Mutating a nanobody against a dinitrogenase iron-molybdenum cofactor biosynthesis protein

The target is a dinitrogenase iron-molybdenum cofactor biosynthesis protein from Bacillota, or possibly one domain of it: MKIAIPVDENKAETSVCVSFGRAPYFMLYDTDNNQMDYIINTATEAQGGAGLKAAQLLVDNGADILLTVRCGQNAADVLKAANVKIYKTEYSGLNENLAAFWEGKLTLMTQFHAGFHGNQ

The starting nanobody, numbered sequentially along its chain, is: QVQLVESVGGLVQPGDSLRLSCAASGPTSSILAMAWFRQVPGKEREFVSHILFFGNTDYADSVEGRFTISRDSAKRTVYLQMNTLAPEDTAAYYCAATSVLYNILTSPSQYSSWGQGTLVTVSS

Here is the predicted structure of the unmutated complex.
Amino acid sequence: MKIAIPVDENKAETSVCVSFGRAPYFMLYDTDNNQMDYIINTATEAQGGAGLKAAQLLVDNGADILLTVRCGQNAADVLKAANVKIYKTEYSGLNENLAAFWEGKLTLMTQFHAGFHGNQ
Amino acid sequence: QVQLVESVGGLVQPGDSLRLSCAASGPTSSILAMAWFRQVPGKEREFVSHILFFGNTDYADSVEGRFTISRDSAKRTVYLQMNTLAPEDTAAYYCAATSVLYNILTSPSQYSSWGQGTLVTVSS
Repeated sequence: MKIAIPVDENKAETSVCVSFGRAPYFMLYDTDNNQMDYIINTATEAQGGAGLKAAQLLVDNGADILLTVRCGQNAADVLKAANVKIYKTEYSGLNENLAAFWEGKLTLMTQFHAGFHGNQ
Repeated sequence: QVQLVESVGGLVQPGDSLRLSCAASGPTSSILAMAWFRQVPGKEREFVSHILFFGNTDYADSVEGRFTISRDSAKRTVYLQMNTLAPEDTAAYYCAATSVLYNILTSPSQYSSWGQGTLVTVSS
């Protein structure tokens, strides 16, 4: 399965980015072959709808799971339509949230905020 | 701090099998991978095998097909089943653990927790 996490830096010991749509990178972890790929988030260049564009980027890259601090409703609708499950992060560090997810300690997200940038 | 305790090793004959275990205790919920390394006196520690907690395993070429790593998630224990042992397998075997994942996870410097080691001797 592929786990996506918005991150501040493209390195092994980095932090989860608190902004889903405007994170500089997504780390995409393939659990089947232990491959961590850092994808430049092109949604950050958008004038609006960054969350929607980031969600589509994750779907296009085959994400199955998203671990994030927060996620907007419109982005969540795109992700859910693609069967991407969204979990709330509990730690600042990338690896701490991967460990917590594996332990079943992260909570599935069921509530999402209104968009920050108007219509998406 | 994570603590790692290896089982007692042994003295065996060529062709024999031996199973090592490594029990992790302390704050083990942060562990993402456990590994076995081995060391012959006068040489650097050599990667043997690892198991990632998401399930991926890897082996050094010298042991692939003969050794099998496995884990018991309920007990935070990792096992190394060593079959078809040869004198070249004589070494101190070390259990190691890390809380940081890398695409290639075969260097001793990537592992932050270590057991005291256990001696496996295969008679020549």

Every structure and every change in binding described here comes from computation, not measurement.

Trial 1. The first mutation is S99F, in CDR3. Predicted binding by this variant surpasses that of the starting design. The serine only grazes target N95, and the much larger phenylalanine does no more. The new contacts appear elsewhere: binder S29 forms a hydrogen bond to target K105, and binder F53 reaches target Y29 and L98. The benefit may therefore be indirect, perhaps a small shift in how the loops sit. The S99F variant becomes the current lead.

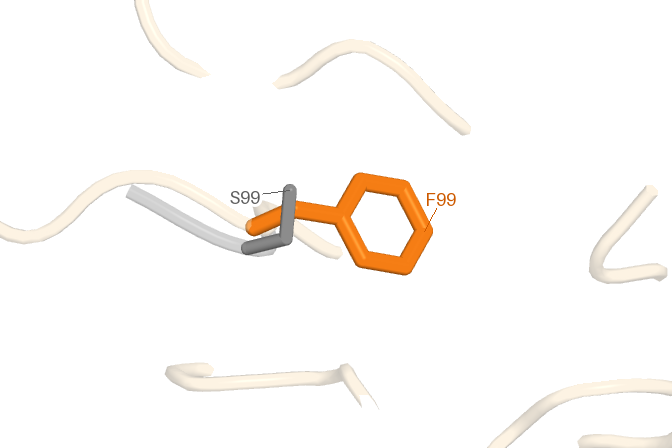
S99F, with no target residue near enough to draw; close-ups show the old side chain in gray, the new one in orange and any target residues in blue. In every panel, a dashed line is a polar contact in that particular model; only those that persist from model to model count as bonds in the text.

Trial 2. L101A, also in CDR3, is likely a large setback for binding. In the current lead, the leucine rests against Y29 and M36 on the target's strands, while its backbone makes a hydrogen bond to target N95. With alanine, the binder can no longer be placed reliably on the target. Alanine could still offer the same backbone bond, so the missing nonpolar side chain is the probable cause. L101 stays.

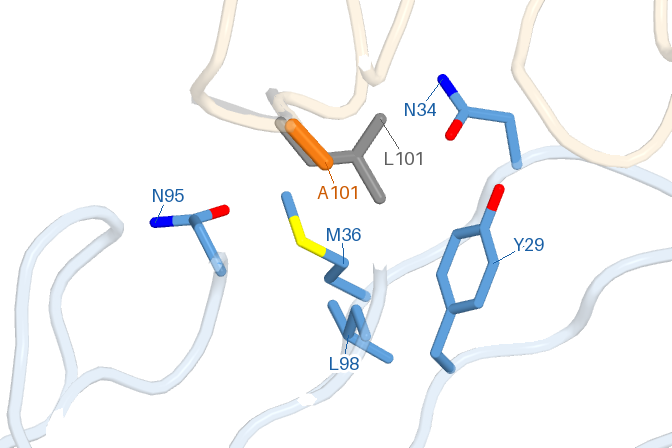
L101A, with the variant laid onto the earlier design's pose, near target Y29, N34, M36, N95 and L98.

Trial 3. Next comes F53A, in CDR2. Benchmarked against the current lead, this variant ranks higher for predicted binding. The phenylalanine touches target Y29, L98 and W102, and its backbone is hydrogen-bonded to W102. Alanine gives up Y29 and L98 but keeps both the bond and the contact with the tryptophan. Binder framework residue R71 now meets that tryptophan too, although hydrogen bonds are lost from binder S29 to target K105 and from binder N56 to the backbone of target T31. One reading is that the ring crowds this spot and a methyl group lets the loop settle. F53A is carried forward.

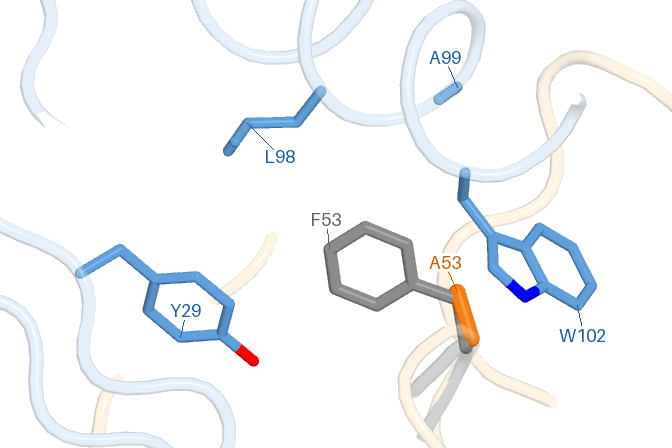
F53A beside target Y29, L98, A99 and W102.

Trial 4. With S29F included in CDR1, the binder is expected to underperform the current lead by a wide margin. The serine lies against target E103, and the phenylalanine keeps that contact while adding target Y91. Meanwhile CDR2 loses ground: binder F54 parts from target M1 and F101, and binder N56 loses its hydrogen bond to the backbone of target D32. A bulky ring here may tilt the binder away from more valuable contacts. The serine is retained.

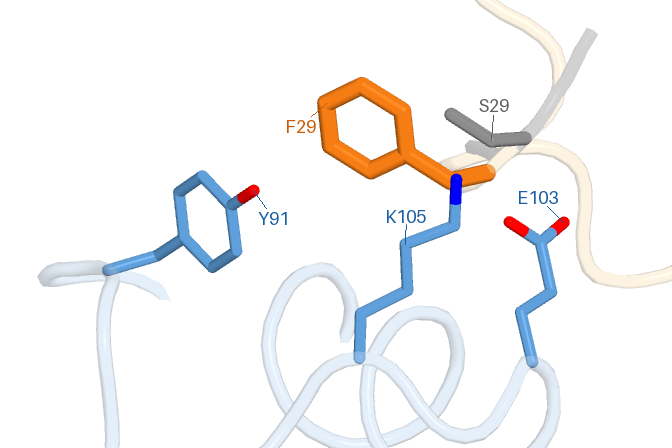
S29F with target Y91, E103 and K105.

Trial 5. Two CDR3 mutations are made together, T98S and F99T. With both in place, the binder plausibly binds the target better than the current lead in the prediction. Binder position 98 has no stable contact with the target as either residue, and position 99 only brushes target N95 before and after. The one gain is a contact between binder N56 and target N34. These contacts do little to explain the result, and neither mutation can be credited alone. Both join the current lead.

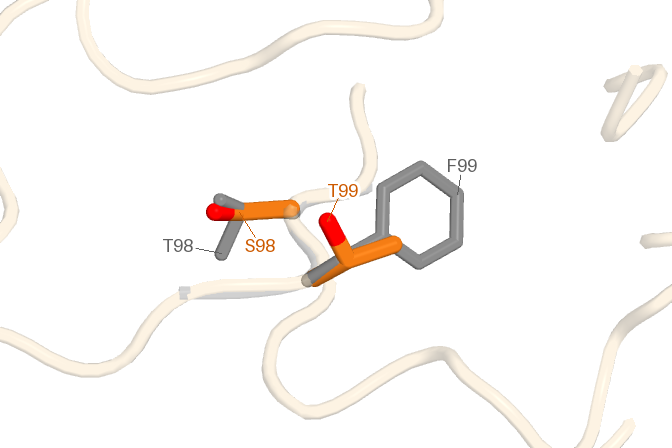
T98S and F99T, with no target residue close enough to be drawn.

Trial 6. A53F returns the original ring to CDR2, and in the model it seems to hurt binding badly. Alanine touches only target W102, whereas phenylalanine also reaches target L98 and makes a backbone hydrogen bond to the tryptophan. However, binder framework residue K75 loses its own hydrogen bond to the backbone of target W102. Together with trial 3, this suggests that the extra contact made by a large side chain here costs more than it earns. A53 remains.

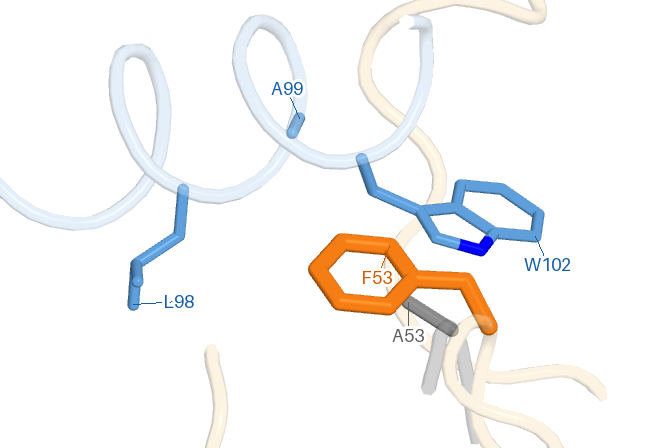
A53F next to target L98, A99 and W102.

Trial 7. The mutation is S29D, in CDR1. Computed binding by this variant resembles that of the current lead. The serine now makes only glancing contact with target A99, E103 and K105. Aspartate forms a salt bridge with K105, but it also presses its negative charge close to that of E103. The attraction and repulsion may roughly cancel, a reminder to check the neighbors of any new salt bridge. The current lead is unchanged.

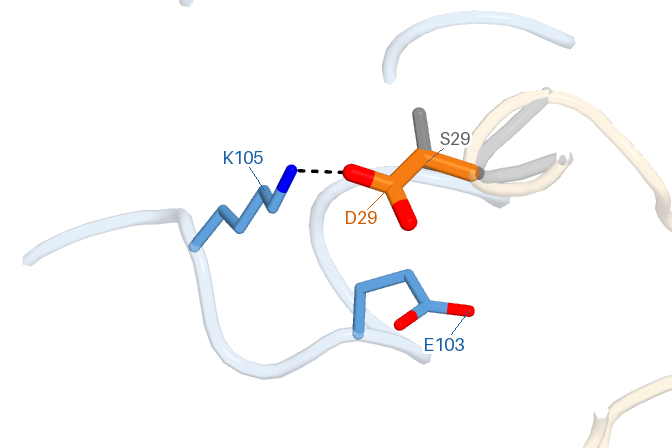
S29D with target E103 and K105.

Trial 8. N56Q in CDR2, combined with Y102G in CDR3, is likely a major setback for binding. Binder N56 makes a hydrogen bond to the backbone of target D32 and lies against target N33 and N34. The longer glutamine keeps those two neighbors but moves its bond to the backbone of N34. Glycine at binder position 102 preserves the backbone bond to target N34 while giving up the tyrosine's contact with target A12, and binder L101 loses touch with target M36. The shifted bond, the missing side chain or glycine's flexibility could each contribute, and the pair does not separate them. Neither mutation is kept.

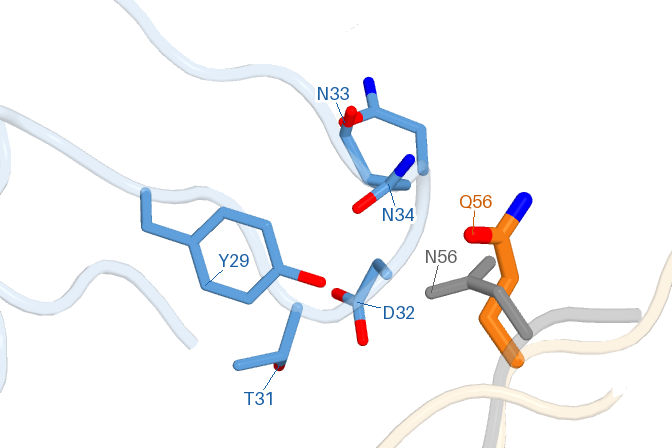
N56Q among target Y29, T31, D32, N33 and N34.

Trial 9. This trial pairs L52H in CDR2 with L101V in CDR3. Set against the current lead, the variant ranks far lower for predicted binding. Binder L52 normally leans on target N34, and binder L101 on target Y29 and M36, but the double mutant has no dependable modelled position. Histidine is more polar than leucine, while valine is shorter and branches nearer the backbone. A shortfall at position 101 would agree with trial 2, though either mutation could be responsible. Both leucines stay.

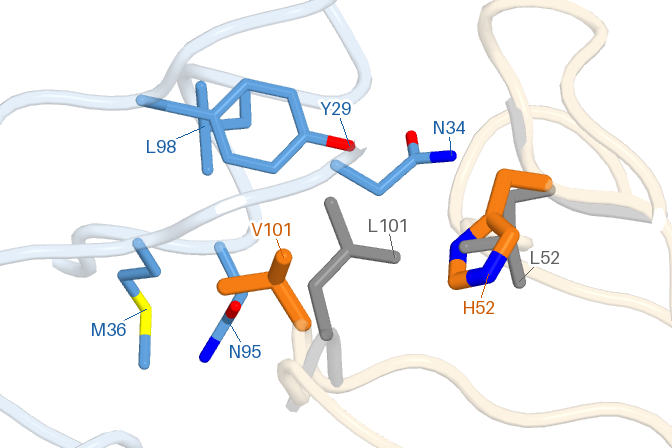
L52H and L101V with target Y29, N34, M36, N95 and L98.

Trial 10. With T99G in CDR3, the binder is expected to track the current lead closely. Threonine and glycine both just skim target N95, and no other contact changes. Since removing the side chain makes so little difference, this position probably contributes little directly, and the earlier gains involving it may reflect loop shape. T99 is kept.

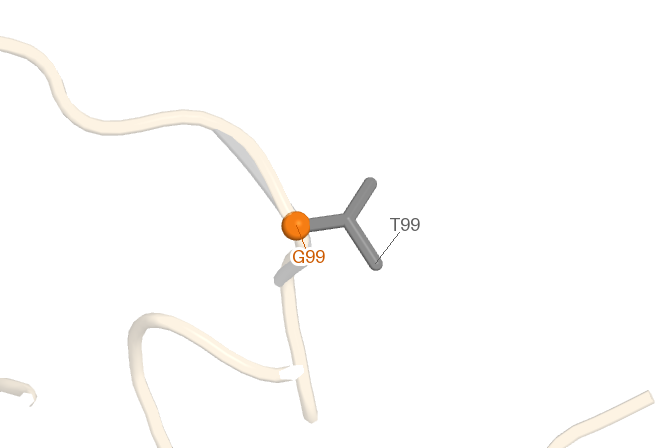
T99G, with no target residue within drawing range.

Trial 11. Y102F and N103G alter neighboring CDR3 residues. With this pair in place, the modelled binder plausibly binds the target much worse than the current lead. Binder Y102 touches target A12 and makes a backbone hydrogen bond to target N34, while binder N103 lies against target M36 and bonds to its backbone. The variant yields no trustworthy arrangement of the complex. It lacks both the tyrosine's hydroxyl and the asparagine's side chain, so the loop may lose its hold on the target strand, but the blame cannot be divided. Both mutations are dropped.

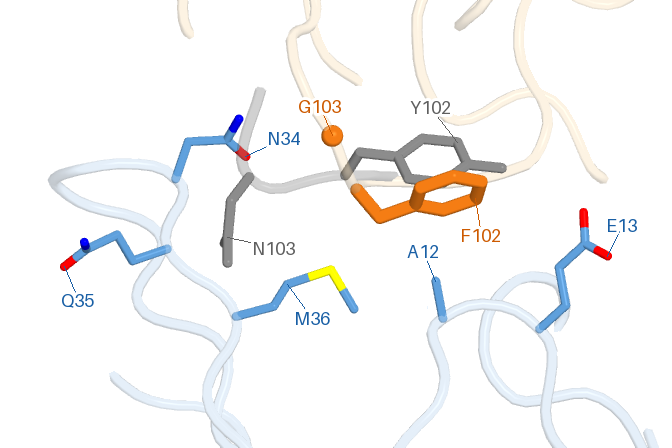
Y102F and N103G beside target A12, E13, N34, Q35 and M36.

Trial 12. The L32Y change, in CDR1, seems to hurt predicted binding severely. The leucine nestles against N95, L98 and A99 on a target helix, a largely nonpolar patch that suits its shape and chemistry. With tyrosine, the prediction cannot settle on a placement for the binder. The longer, rigid ring and its hydroxyl probably do not fit the space the leucine fills. L32 stays.

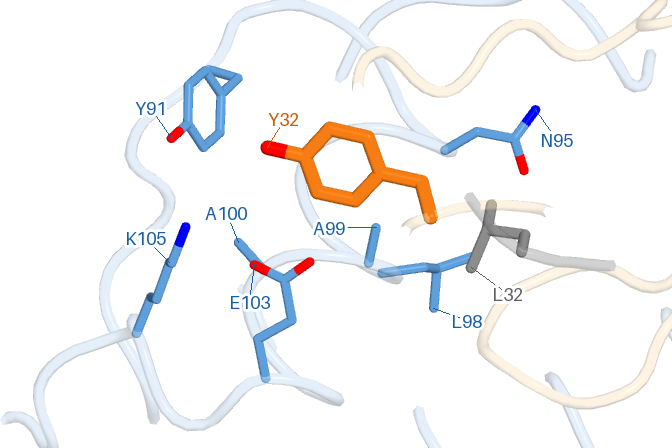
L32Y with target Y91, N95, L98, A99, A100, E103 and K105.

Trial 13. Y102L changes that CDR3 tyrosine alone. Predicted binding by this variant trails far behind that of the current lead. Leucine keeps the backbone hydrogen bond to target N34 but loses the contact with target A12. Binder L101 gains target L98, yet binder N56 loses its contact with target N34, and binder K75 and N103 lose their bonds to the backbones of target W102 and M36, respectively. The substitution appears to unsettle the interface well beyond its own site, and it is not adopted.

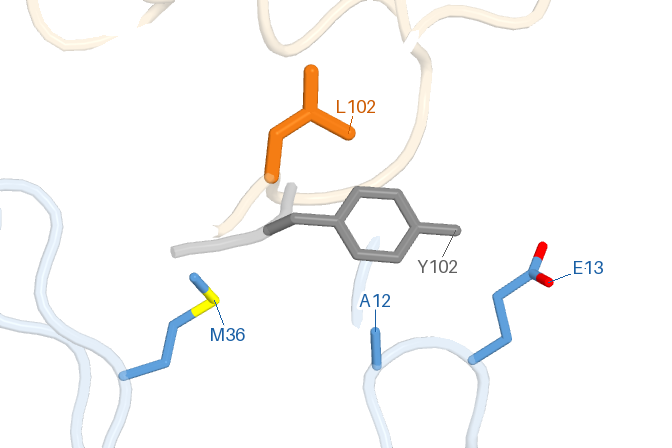
Y102L near target A12, E13 and M36.

Trial 14. Y102D, at the same position, is likely a wash for binding. Like tyrosine, aspartate touches target A12 and keeps the backbone bond to target N34. Binder N56 gains a hydrogen bond to the backbone of that asparagine, while binder L101 loses target M36. An aromatic ring thus appears unnecessary here. The two tolerated residues share a polar tip and contact with target A12, either of which may be what leucine lacks. The current lead keeps its tyrosine.

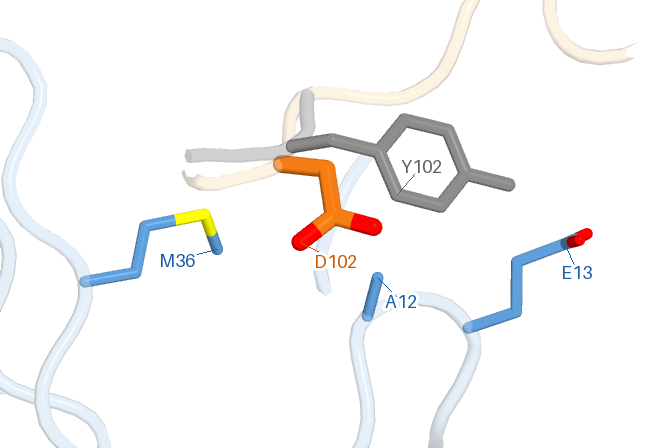
Y102D near target A12, E13 and M36.

Trial 15. The next mutation is L52N, in CDR2. Compared with the current lead, the variant ranks much lower for computed binding. Leucine simply rests on target N34, whereas asparagine forms hydrogen bonds to both N34 and Y29 of the target. At the same time, binder F54 loses target M1 and F101, and binder R71 loses target W102. The new bonds may pull the loop out of its best position, and polar groups also pay a price for leaving water. A preference for a nonpolar residue would fit trial 9 as well. L52 is retained.

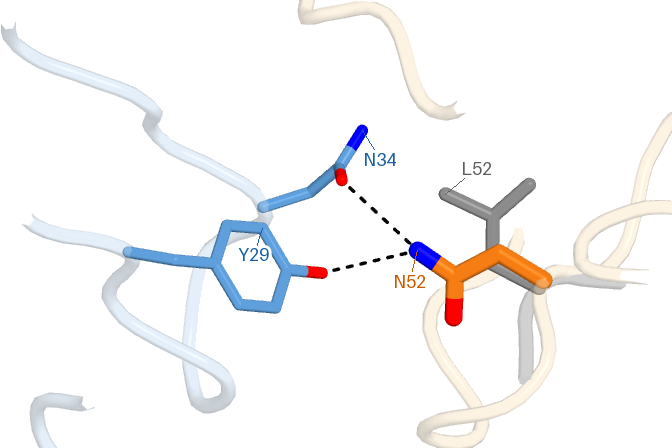
L52N with target Y29 and N34.

Trial 16. With A53D in CDR2, the binder is predicted to underperform the current lead substantially. Alanine sits against target W102, but the aspartate variant cannot be positioned with any certainty. A carboxylate is probably unwelcome beside the tryptophan's ring and near the negative charge of target E103. Taken with the phenylalanine results, this points to a site that suits a small, uncharged residue. The alanine stays.

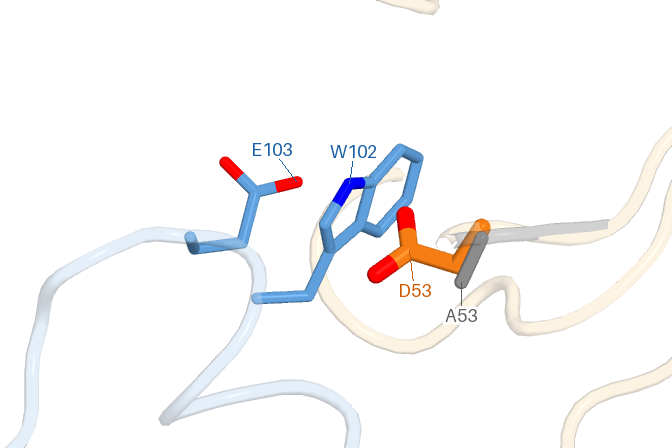
A53D, with the variant laid onto the earlier design's pose, near target W102 and E103.

Trial 17. With F54I in CDR2, the binder plausibly binds far worse than the current lead, according to the model. The phenylalanine occupies a mostly hydrophobic pocket lined by target M1, I3, Y29, T31, F101 and W102. Isoleucine keeps only Y29, T31 and W102. Binder N103 picks up target Q35, but binder N56 loses both its bond to the backbone of target D32 and its contact with target N34, and binder R71 leaves target W102. Being hydrophobic is apparently not enough, and the pocket seems to need the ring's reach and flat shape. F54 is kept.

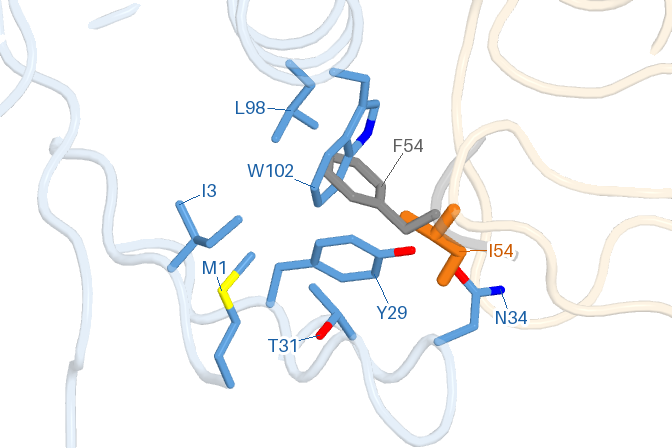
F54I among target M1, I3, Y29, T31, N34, L98 and W102.

The best design overall is the one from trial 5, which differs from the start by F53A, T98S and S99T. It is predicted to bind far better than the starting nanobody, and its interface is modelled with confidence. Its sequence is: QVQLVESVGGLVQPGDSLRLSCAASGPTSSILAMAWFRQVPGKEREFVSHILAFGNTDYADSVEGRFTISRDSAKRTVYLQMNTLAPEDTAAYYCAASTVLYNILTSPSQYSSWGQGTLVTVSS

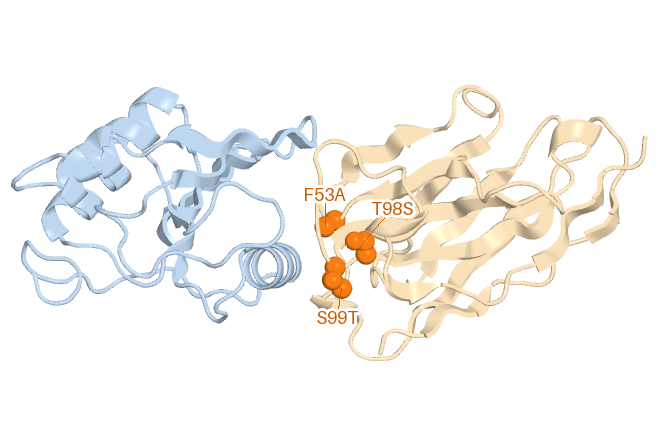
The whole final complex, with the target in pale blue, the binder in pale orange and the side chains that differ from the start as orange spheres.

Against this target, the predictions favor well-fitted hydrophobic side chains at the core of the interface. These are binder F54 in the pocket between the target's strands and helix, binder L32 against target N95, L98 and A99, binder L101 over target Y29 and M36, and binder L52 on target N34. Beside target W102, they favor a small, uncharged residue at binder position 53, with framework R71 and K75 also meeting the tryptophan.

Around that core, the favored design keeps hydrogen bonds from binder N56 and N103 to the target backbone, although these asparagines are only ever mutated in pairs with other residues. Binder position 102 accepts tyrosine or aspartate, both of which reach target A12. Position 99 tolerates threonine or glycine, and position 29 serine or aspartate.

The predictions argue against aromatic bulk at binder positions 29, 32 and 53, a negative charge at 53, asparagine at 52, leucine at 102, and shrinking F54 or L101. They also caution against judging a mutation by its own new contacts, since a local gain here often comes with losses elsewhere in the interface.